Client: A single tyrosine stands out in this site, on a helix beside an asparagine and a leucine. The target is an aminopeptidase P family N-terminal domain-containing protein from a Mesorhizobium species, possibly just one domain of it.

Its sequence is: MNEPTNSGMDFPVEEYRTRLQRTQEEMAKHDLPVLLLHQPENIQYLTGLDSGAGFFSYHAVAVPSHGDPVLILRDVEIPAAHVTSWVRSHTSYA

The starting nanobody, numbered sequentially like the target, is: DVQLQASGGGSVQAGGSLRLSCVASQNLSDDALLGWYRQVPGSQRERVALILGVLTTYAGSVEGRFTISRDNAKNSIYLQMNNLKPEDSAVYYCRADDDGDYWGQGTQVTVSS

Co-folded model of the target and the binder:
């Protein structure tokens, strides 16, 4: 077993990768090169991220039509991303 | 061909709410791209909200205030607009890209300060 298991994730990494692949197929069908998702439910659906709703911080995920998404988070939320999300690409701010 | 009929626009004071409706002449598939766009005279049409499958995305300027939804039984797409601001004034167009890219003819929203 080569994949690390994040104990805070709701689903296996394979489930999130399947959701991403389907999303990217639909994006390509409609000529959408990137989506920027801000809704917590949509971010969690694709990435697993669960960073605590009480802070009202700007959260986003940039989803390219190919390749891995990038989480846009505050620096203080990165530990939660490592526990709840399979996504390793982050852009953070203070 | 799919025909889209947009309605629900009108005049409202800042802070108010409106609900736009868009009725399609035939069923839209579950994987159709559905959306609302807006345009003020002299500007490019800008994306307001999209549905793509289970995902929804919003322009940053309307995030938290607007909600896009669909009702498959009524072949309808909705935009609930809360806490309206004068800069939300525009003609709003619905879109469906489902075996062809279709647009409604628009409904005017005017928000007074």

Consultant: Every structure and binding outcome here is computed, not measured. Each candidate is compared with the working design, the best so far.

Client: What happens with A32G and L55F?

Consultant: The modelled interaction gets much weaker. Binder Ala32, in CDR1, only grazes target His30, but Leu55, in CDR2, nestles among target Thr23, Leu37, Asn42, Tyr45 and Leu46. The candidate cannot be placed reliably. Phenylalanine may crowd that largely nonpolar pocket, or glycine may loosen CDR1.

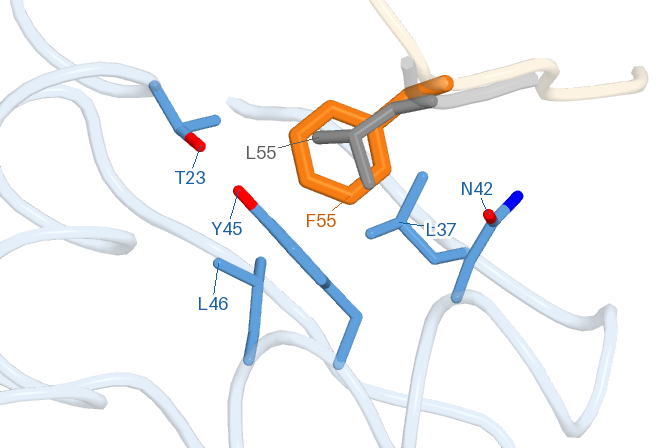
L55F beside target Thr23, Leu37, Asn42, Tyr45 and Leu46, with the old side chain gray, the new one orange and target residues blue. The close-ups each come from a single predicted structure, whose polar contacts are dashed; only those that persist from model to model count as bonds in the text.

Client: And D31R with L33Y, in CDR1?

Consultant: They weaken the modelled interaction. Binder Asp31 lies near the like-charged target Glu26 and forms a salt bridge with Lys29, while binder Leu33 rests on target His30. Arginine could trade one repulsion for another and tyrosine adds bulk, but the new contacts are uncertain.

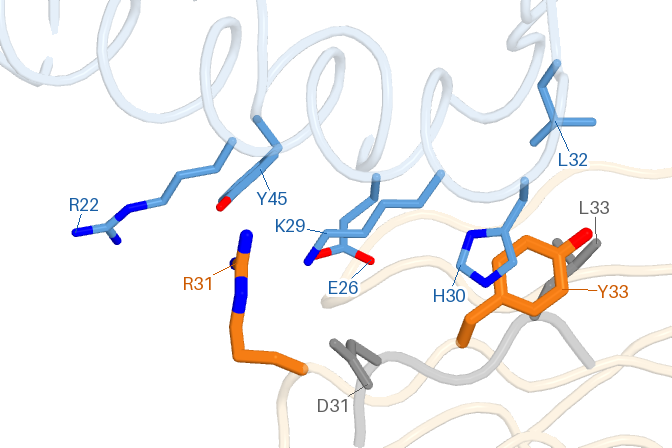
D31R and L33Y near target Glu26, Lys29 and His30.

Client: How about L52I and V54K, in CDR2?

Consultant: The modelled interaction is weaker, with no dependable pose. Binder Leu52 lies against target Glu26 and Met27, and Val54 against target Tyr45. Isoleucine branches closer to the backbone, and lysine brings charge to a nonpolar contact; either could be the problem.

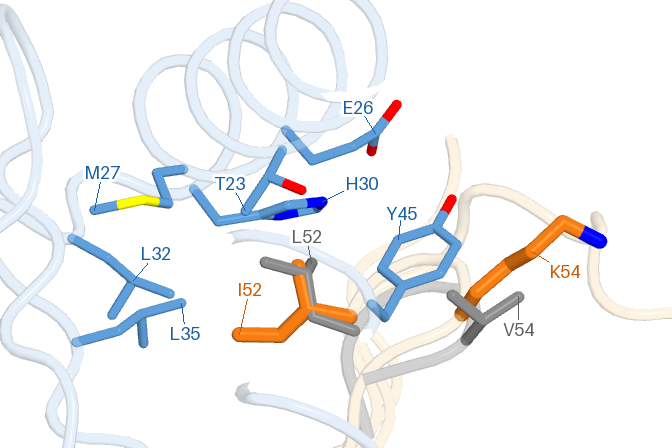
L52I and V54K near target Glu26, Met27 and Tyr45.

Client: What do G53L, V54P and D97S do?

Consultant: Together they give a weaker modelled interaction. Binder Gly53 has no consistent partner, Val54 meets target Tyr45, and Asp97, in CDR3, hydrogen-bonds to target His30. Proline restricts the backbone and might distort CDR2, though the pose is too uncertain to tell.

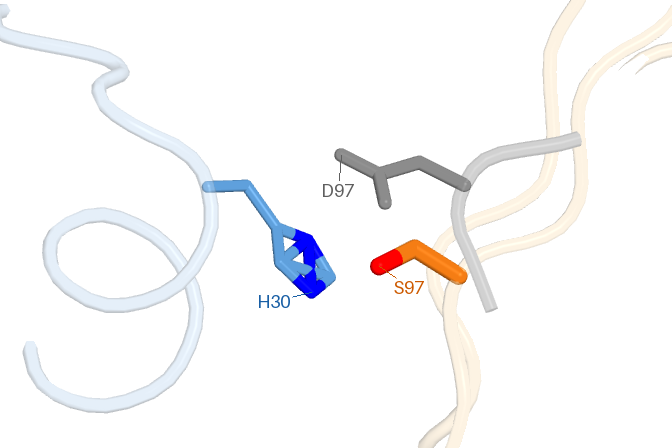
D97S beside target His30.

Client: And L55G with T57E?

Consultant: The modelled interaction weakens, and the placement is unresolved. Glycine removes the side chain that fills the pocket by target Leu37. Binder Thr57, also in CDR2, hydrogen-bonds to the strand backbone at target Leu36, where glutamate may be too long.

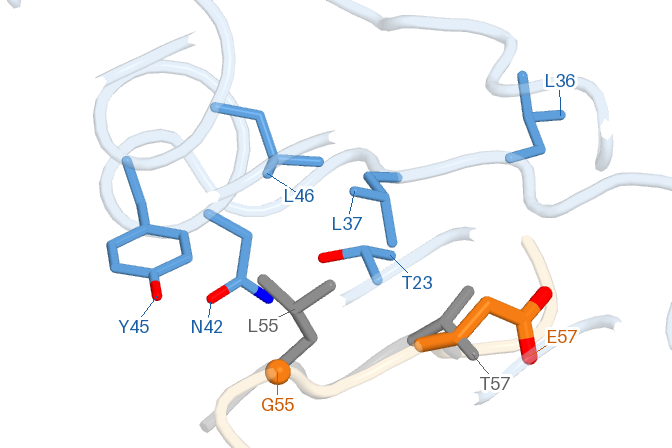
L55G and T57E laid onto the earlier design's pose, near target Leu36, Leu37 and Tyr45.

Client: What about V54M, T56E and D97G?

Consultant: A far weaker modelled interaction results. Binder Thr56, in CDR2, hydrogen-bonds to target Asn42, including through backbone, and glutamate lacks its hydroxyl. Methionine alters the contact with target Tyr45, and glycine leaves no side chain for His30. Without a trustworthy pose, these costs cannot be separated.

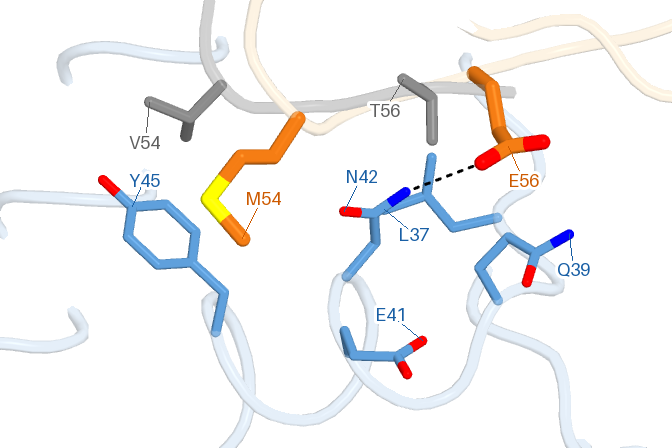
T56E and V54M near target Glu41, Asn42 and Tyr45.

Client: How do T57S and D97S fare?

Consultant: The modelled interaction gets stronger, and this becomes the working design. Both serines keep the existing hydrogen bonds, Ser57 to the target Leu36 backbone and Ser97 to target His30, although the packing on His30 from position 97 goes.

Elsewhere, binder Leu33 reaches target Leu32, binder Arg47 hydrogen-bonds to the target Val34 backbone, and binder Val54 gains a backbone hydrogen bond to target Asn42. Binder Asp31 loses both its salt bridge and its repulsion, and Leu52 leaves target Met27. Smaller side chains may let the nanobody settle differently, but neither substitution earns the credit alone.

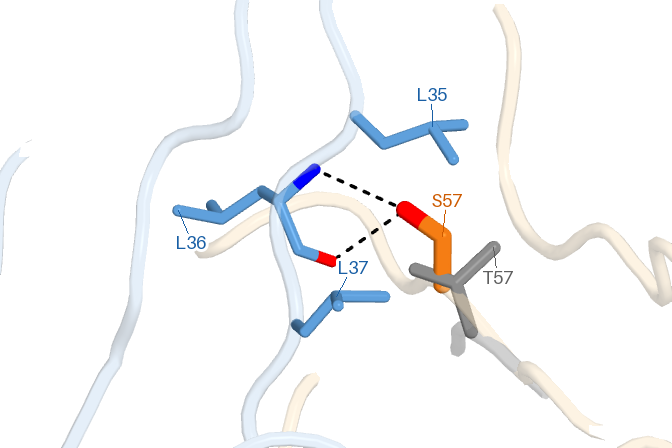
T57S beside target Leu35, Leu36 and Leu37.

Client: What comes of L33N, L52F and T56H?

Consultant: They make the modelled interaction much weaker and the pose unreliable. Asparagine puts a polar group where binder Leu33 covers target His30 and Leu32. Rings replace binder Leu52, against target Glu26, and Thr56, bonded to target Asn42, and may not fit.

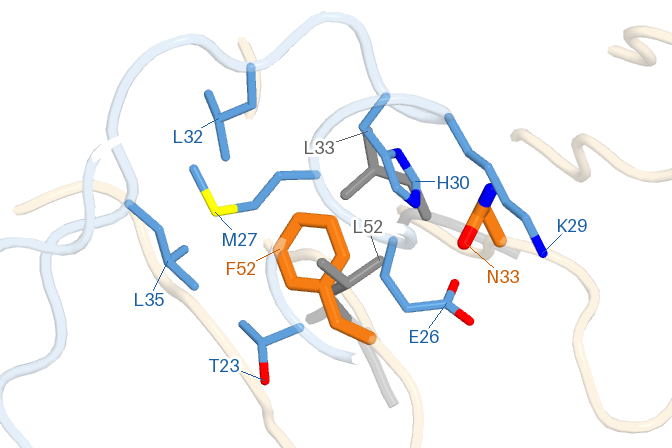
L52F and L33N near target Glu26, His30 and Leu32.

Client: And D31G, V54I and L55K?

Consultant: The modelled interaction is far weaker. Binder Asp31 now only brushes target Glu26, and isoleucine is a modest change beside target Tyr45. Lysine seems the likeliest cause, since it would bury a charge near target Leu37, but no clear pose confirms that.

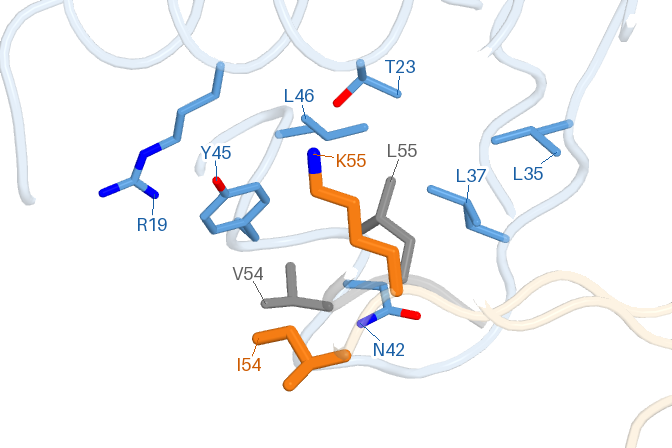
L55K and V54I laid onto the earlier design's pose, near target Leu37, Asn42 and Tyr45.

Client: What about L50M, L55I and Y58I, all in CDR2?

Consultant: The modelled interaction weakens sharply, leaving no credible placement. Binder Leu50 leans on target Leu32, Leu55 occupies its pocket, and Tyr58 skims target Leu36, His38 and Gln39. All the replacements are hydrophobic, so shape may matter as much as greasiness.

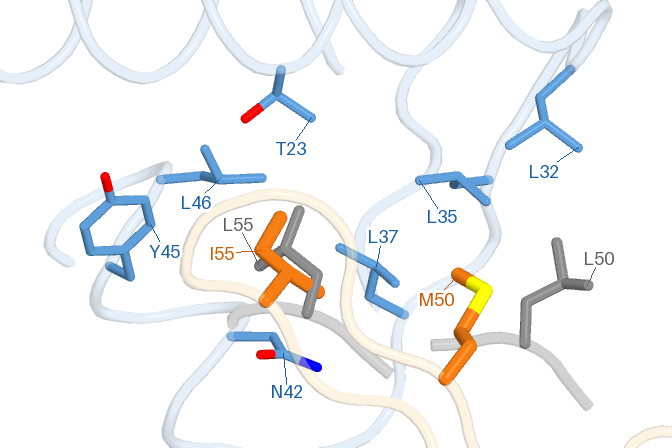
L55I and L50M near target Thr23, Leu32 and Leu37.

Client: How do L55P, Y58F and S97I compare?

Consultant: They leave the modelled interaction much weaker and the contacts undefined. Proline probably cannot reach target Thr23 and Leu37 as leucine does, and isoleucine's side chain cannot hydrogen-bond to target His30. Phenylalanine merely removes a hydroxyl from a marginal contact.

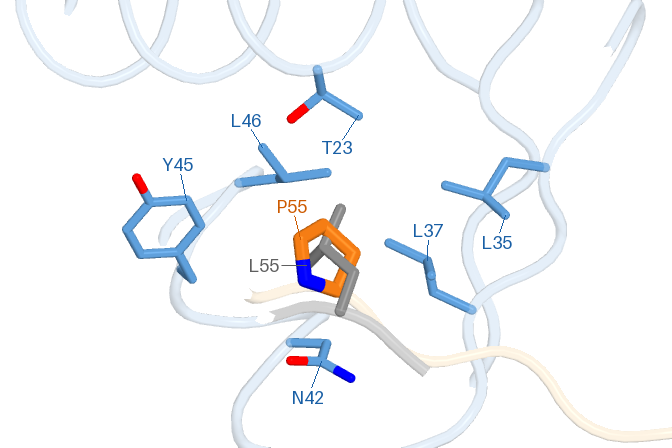
L55P near target Thr23, Leu37 and Asn42.

Client: And S57M with S97D?

Consultant: The modelled interaction gets far weaker. Aspartate restores the starting residue facing target His30, so only Met57 distinguishes this candidate from the starting nanobody, yet it has no convincing pose. That suggests a long nonpolar side chain is a poor match for the backbone of target Leu36.

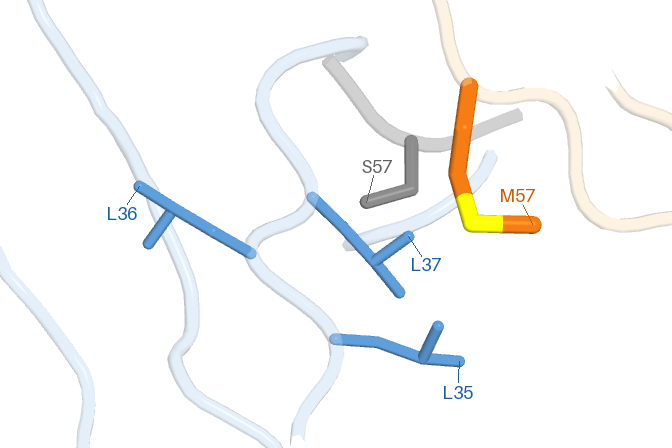
S57M beside target Leu35, Leu36 and Leu37.

Client: What happens with V54Y and S57F?

Consultant: This pair greatly weakens the modelled interaction. Binder Val54 touches target Tyr45, and Ser57 bonds to the target Leu36 backbone. Phenylalanine may be too bulky against that strand. With the placement unsettled, tyrosine's own effect is unknown.

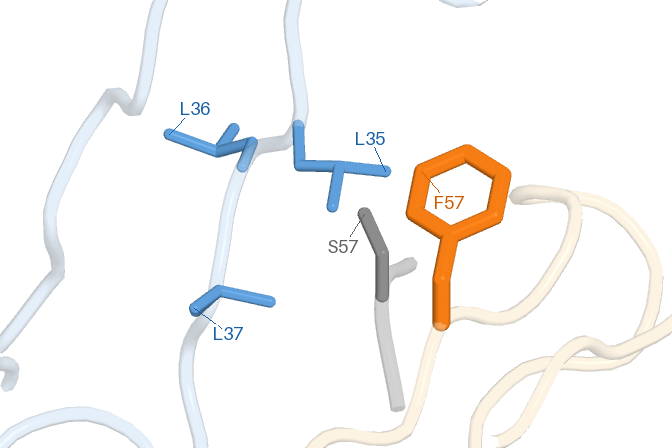
S57F beside target Leu35, Leu36 and Leu37.

Client: How about D31N, L50V and S97Y?

Consultant: The modelled interaction comes out much weaker. Asparagine removes a charge near target Glu26, valine shortens the reach toward target Leu32, and tyrosine puts a large ring where serine bonds to target His30. Lost packing or crowding is plausible, but the pose remains doubtful.

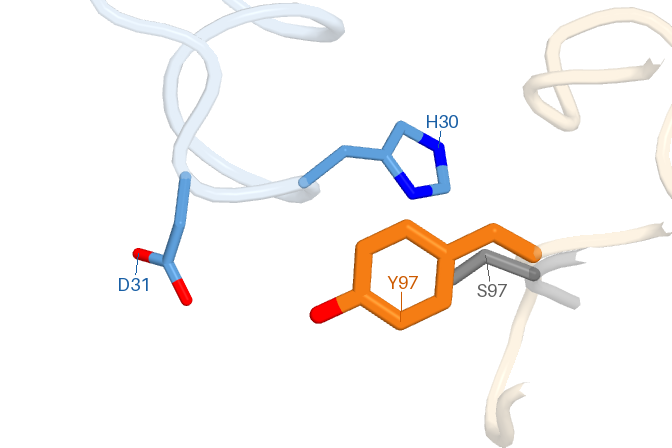
S97Y near target His30 and Asp31.

Client: And L55S, Y58R and S97E?

Consultant: They produce a far weaker modelled interaction, with no firm placement. Serine is small and polar, so it probably leaves the pocket by target Leu37 underfilled. The other substitutions add charges where the binder meets target Gln39 and His30.

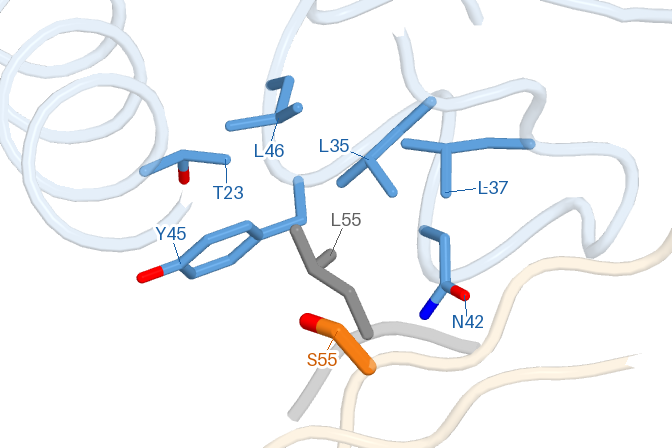
L55S laid onto the earlier design's pose, near target Thr23, Leu37 and Asn42.

Client: What do G53L, V54F and S97Q do?

Consultant: They strengthen the modelled interaction, and all three enter the working design. Binder Leu53 lies against target Glu26, where glycine has no lasting contact. Phe54 keeps the contact with target Tyr45, plausibly a good partner for another ring, though the backbone hydrogen bond to Asn42 goes. Gln97 only grazes target His30, so serine's hydrogen bond there appears dispensable.

Binder Asp31 now presses on target Glu26 despite their like charges and gains a backbone hydrogen bond to His30, while binder Arg47 loses its bond to target Val34. G53L and D97S have now each appeared in a candidate predicted to be stronger, which casts suspicion on V54P in their earlier combination.

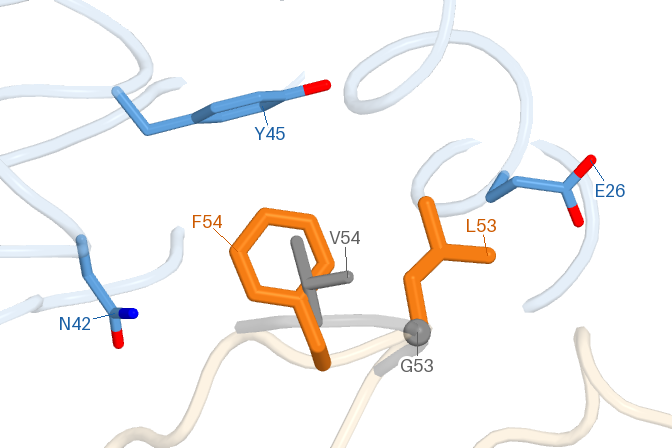
V54F and G53L near target Glu26, Asn42 and Tyr45.

Client: And L53F with S57D?

Consultant: The modelled interaction gets stronger, so both carry into the working design. Binder Phe53 spans target Arg22 as well as Glu26, and its flat ring may suit their long side chains. Asp57 keeps the hydrogen bond to the target Leu36 backbone and adds packing against Leu35 and Leu36. Binder Phe54 recovers the backbone bond to target Asn42, while Leu52 gives up a contact with target Met27. Either substitution could drive the gain.

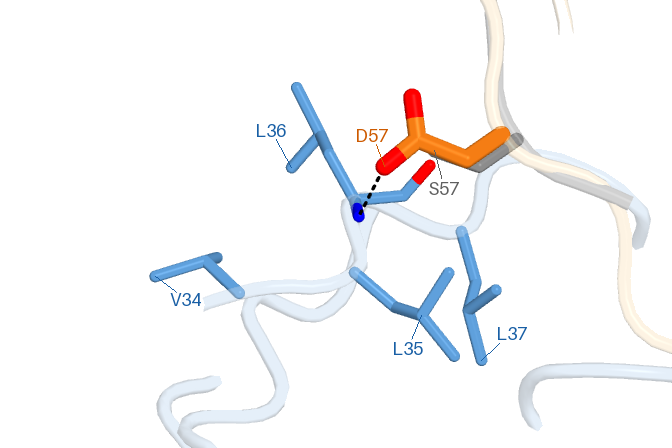
S57D beside target Val34, Leu35, Leu36 and Leu37.

Client: What about L33W and Y58L?

Consultant: The modelled interaction becomes much weaker, and no reliable pose emerges. Binder Leu33 fits against target His30 and Leu32, where tryptophan may be too large. Binder Tyr58 scarcely reaches target Gln39, so its contacts offer little explanation, though it might support the loop.

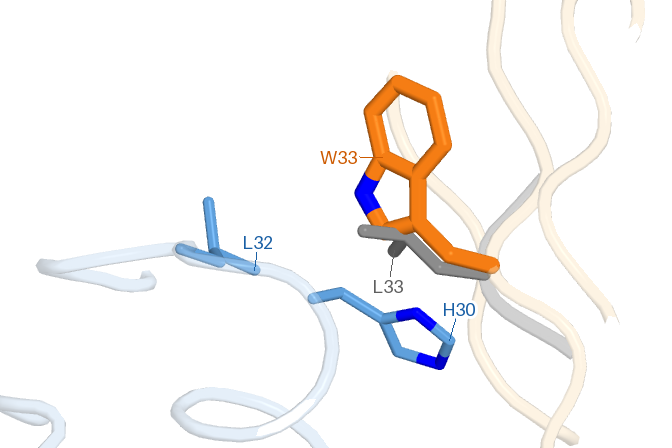
L33W laid onto the earlier design's pose, near target His30 and Leu32.

Client: Which design is best overall?

Consultant: The working design with G53F, V54F, T57D and D97Q relative to the start. Its modelled interaction is far stronger than the starting nanobody's, and its interface is confidently predicted.

Its sequence is: DVQLQASGGGSVQAGGSLRLSCVASQNLSDDALLGWYRQVPGSQRERVALILFFLTDYAGSVEGRFTISRDNAKNSIYLQMNNLKPEDSAVYYCRAQDDGDYWGQGTQVTVSS

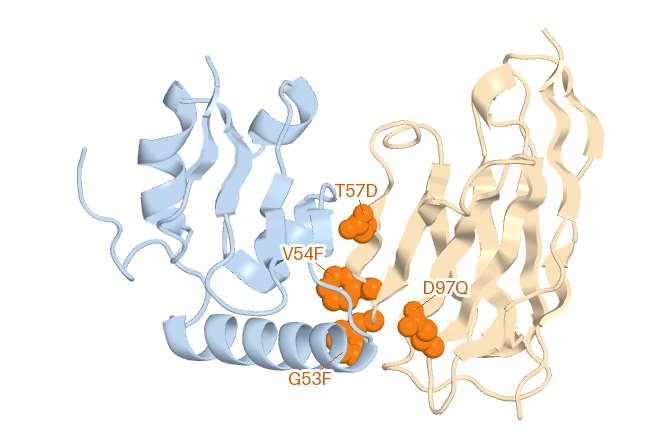
The whole final complex, with the target pale blue, the binder pale orange and side chains that differ from the start as orange spheres.

Client: So what does this target want from a binder?

Consultant: The predictions favor an interface carried by CDR2. They favor phenylalanine at 53 across target Arg22 and Glu26, phenylalanine at 54 against Tyr45, and leucine at 55 among Thr23, Leu37 and Asn42. Threonine at 56 hydrogen-bonds to target Asn42, and position 57 suits a short polar side chain, such as aspartate or serine, at the Leu36 backbone. Binder leucines at 33, 50 and 52 cover target His30, Leu32 and Glu26, while framework Glu63 rests on target His38. Neither the salt bridge to target Lys29 nor a hydrogen bond from binder position 97 looks essential.

The predictions disfavor replacing binder Leu55, Leu33 or Thr56, and putting long or bulky side chains at 57. Those substitutions always come with others, so they are cautions rather than isolated effects.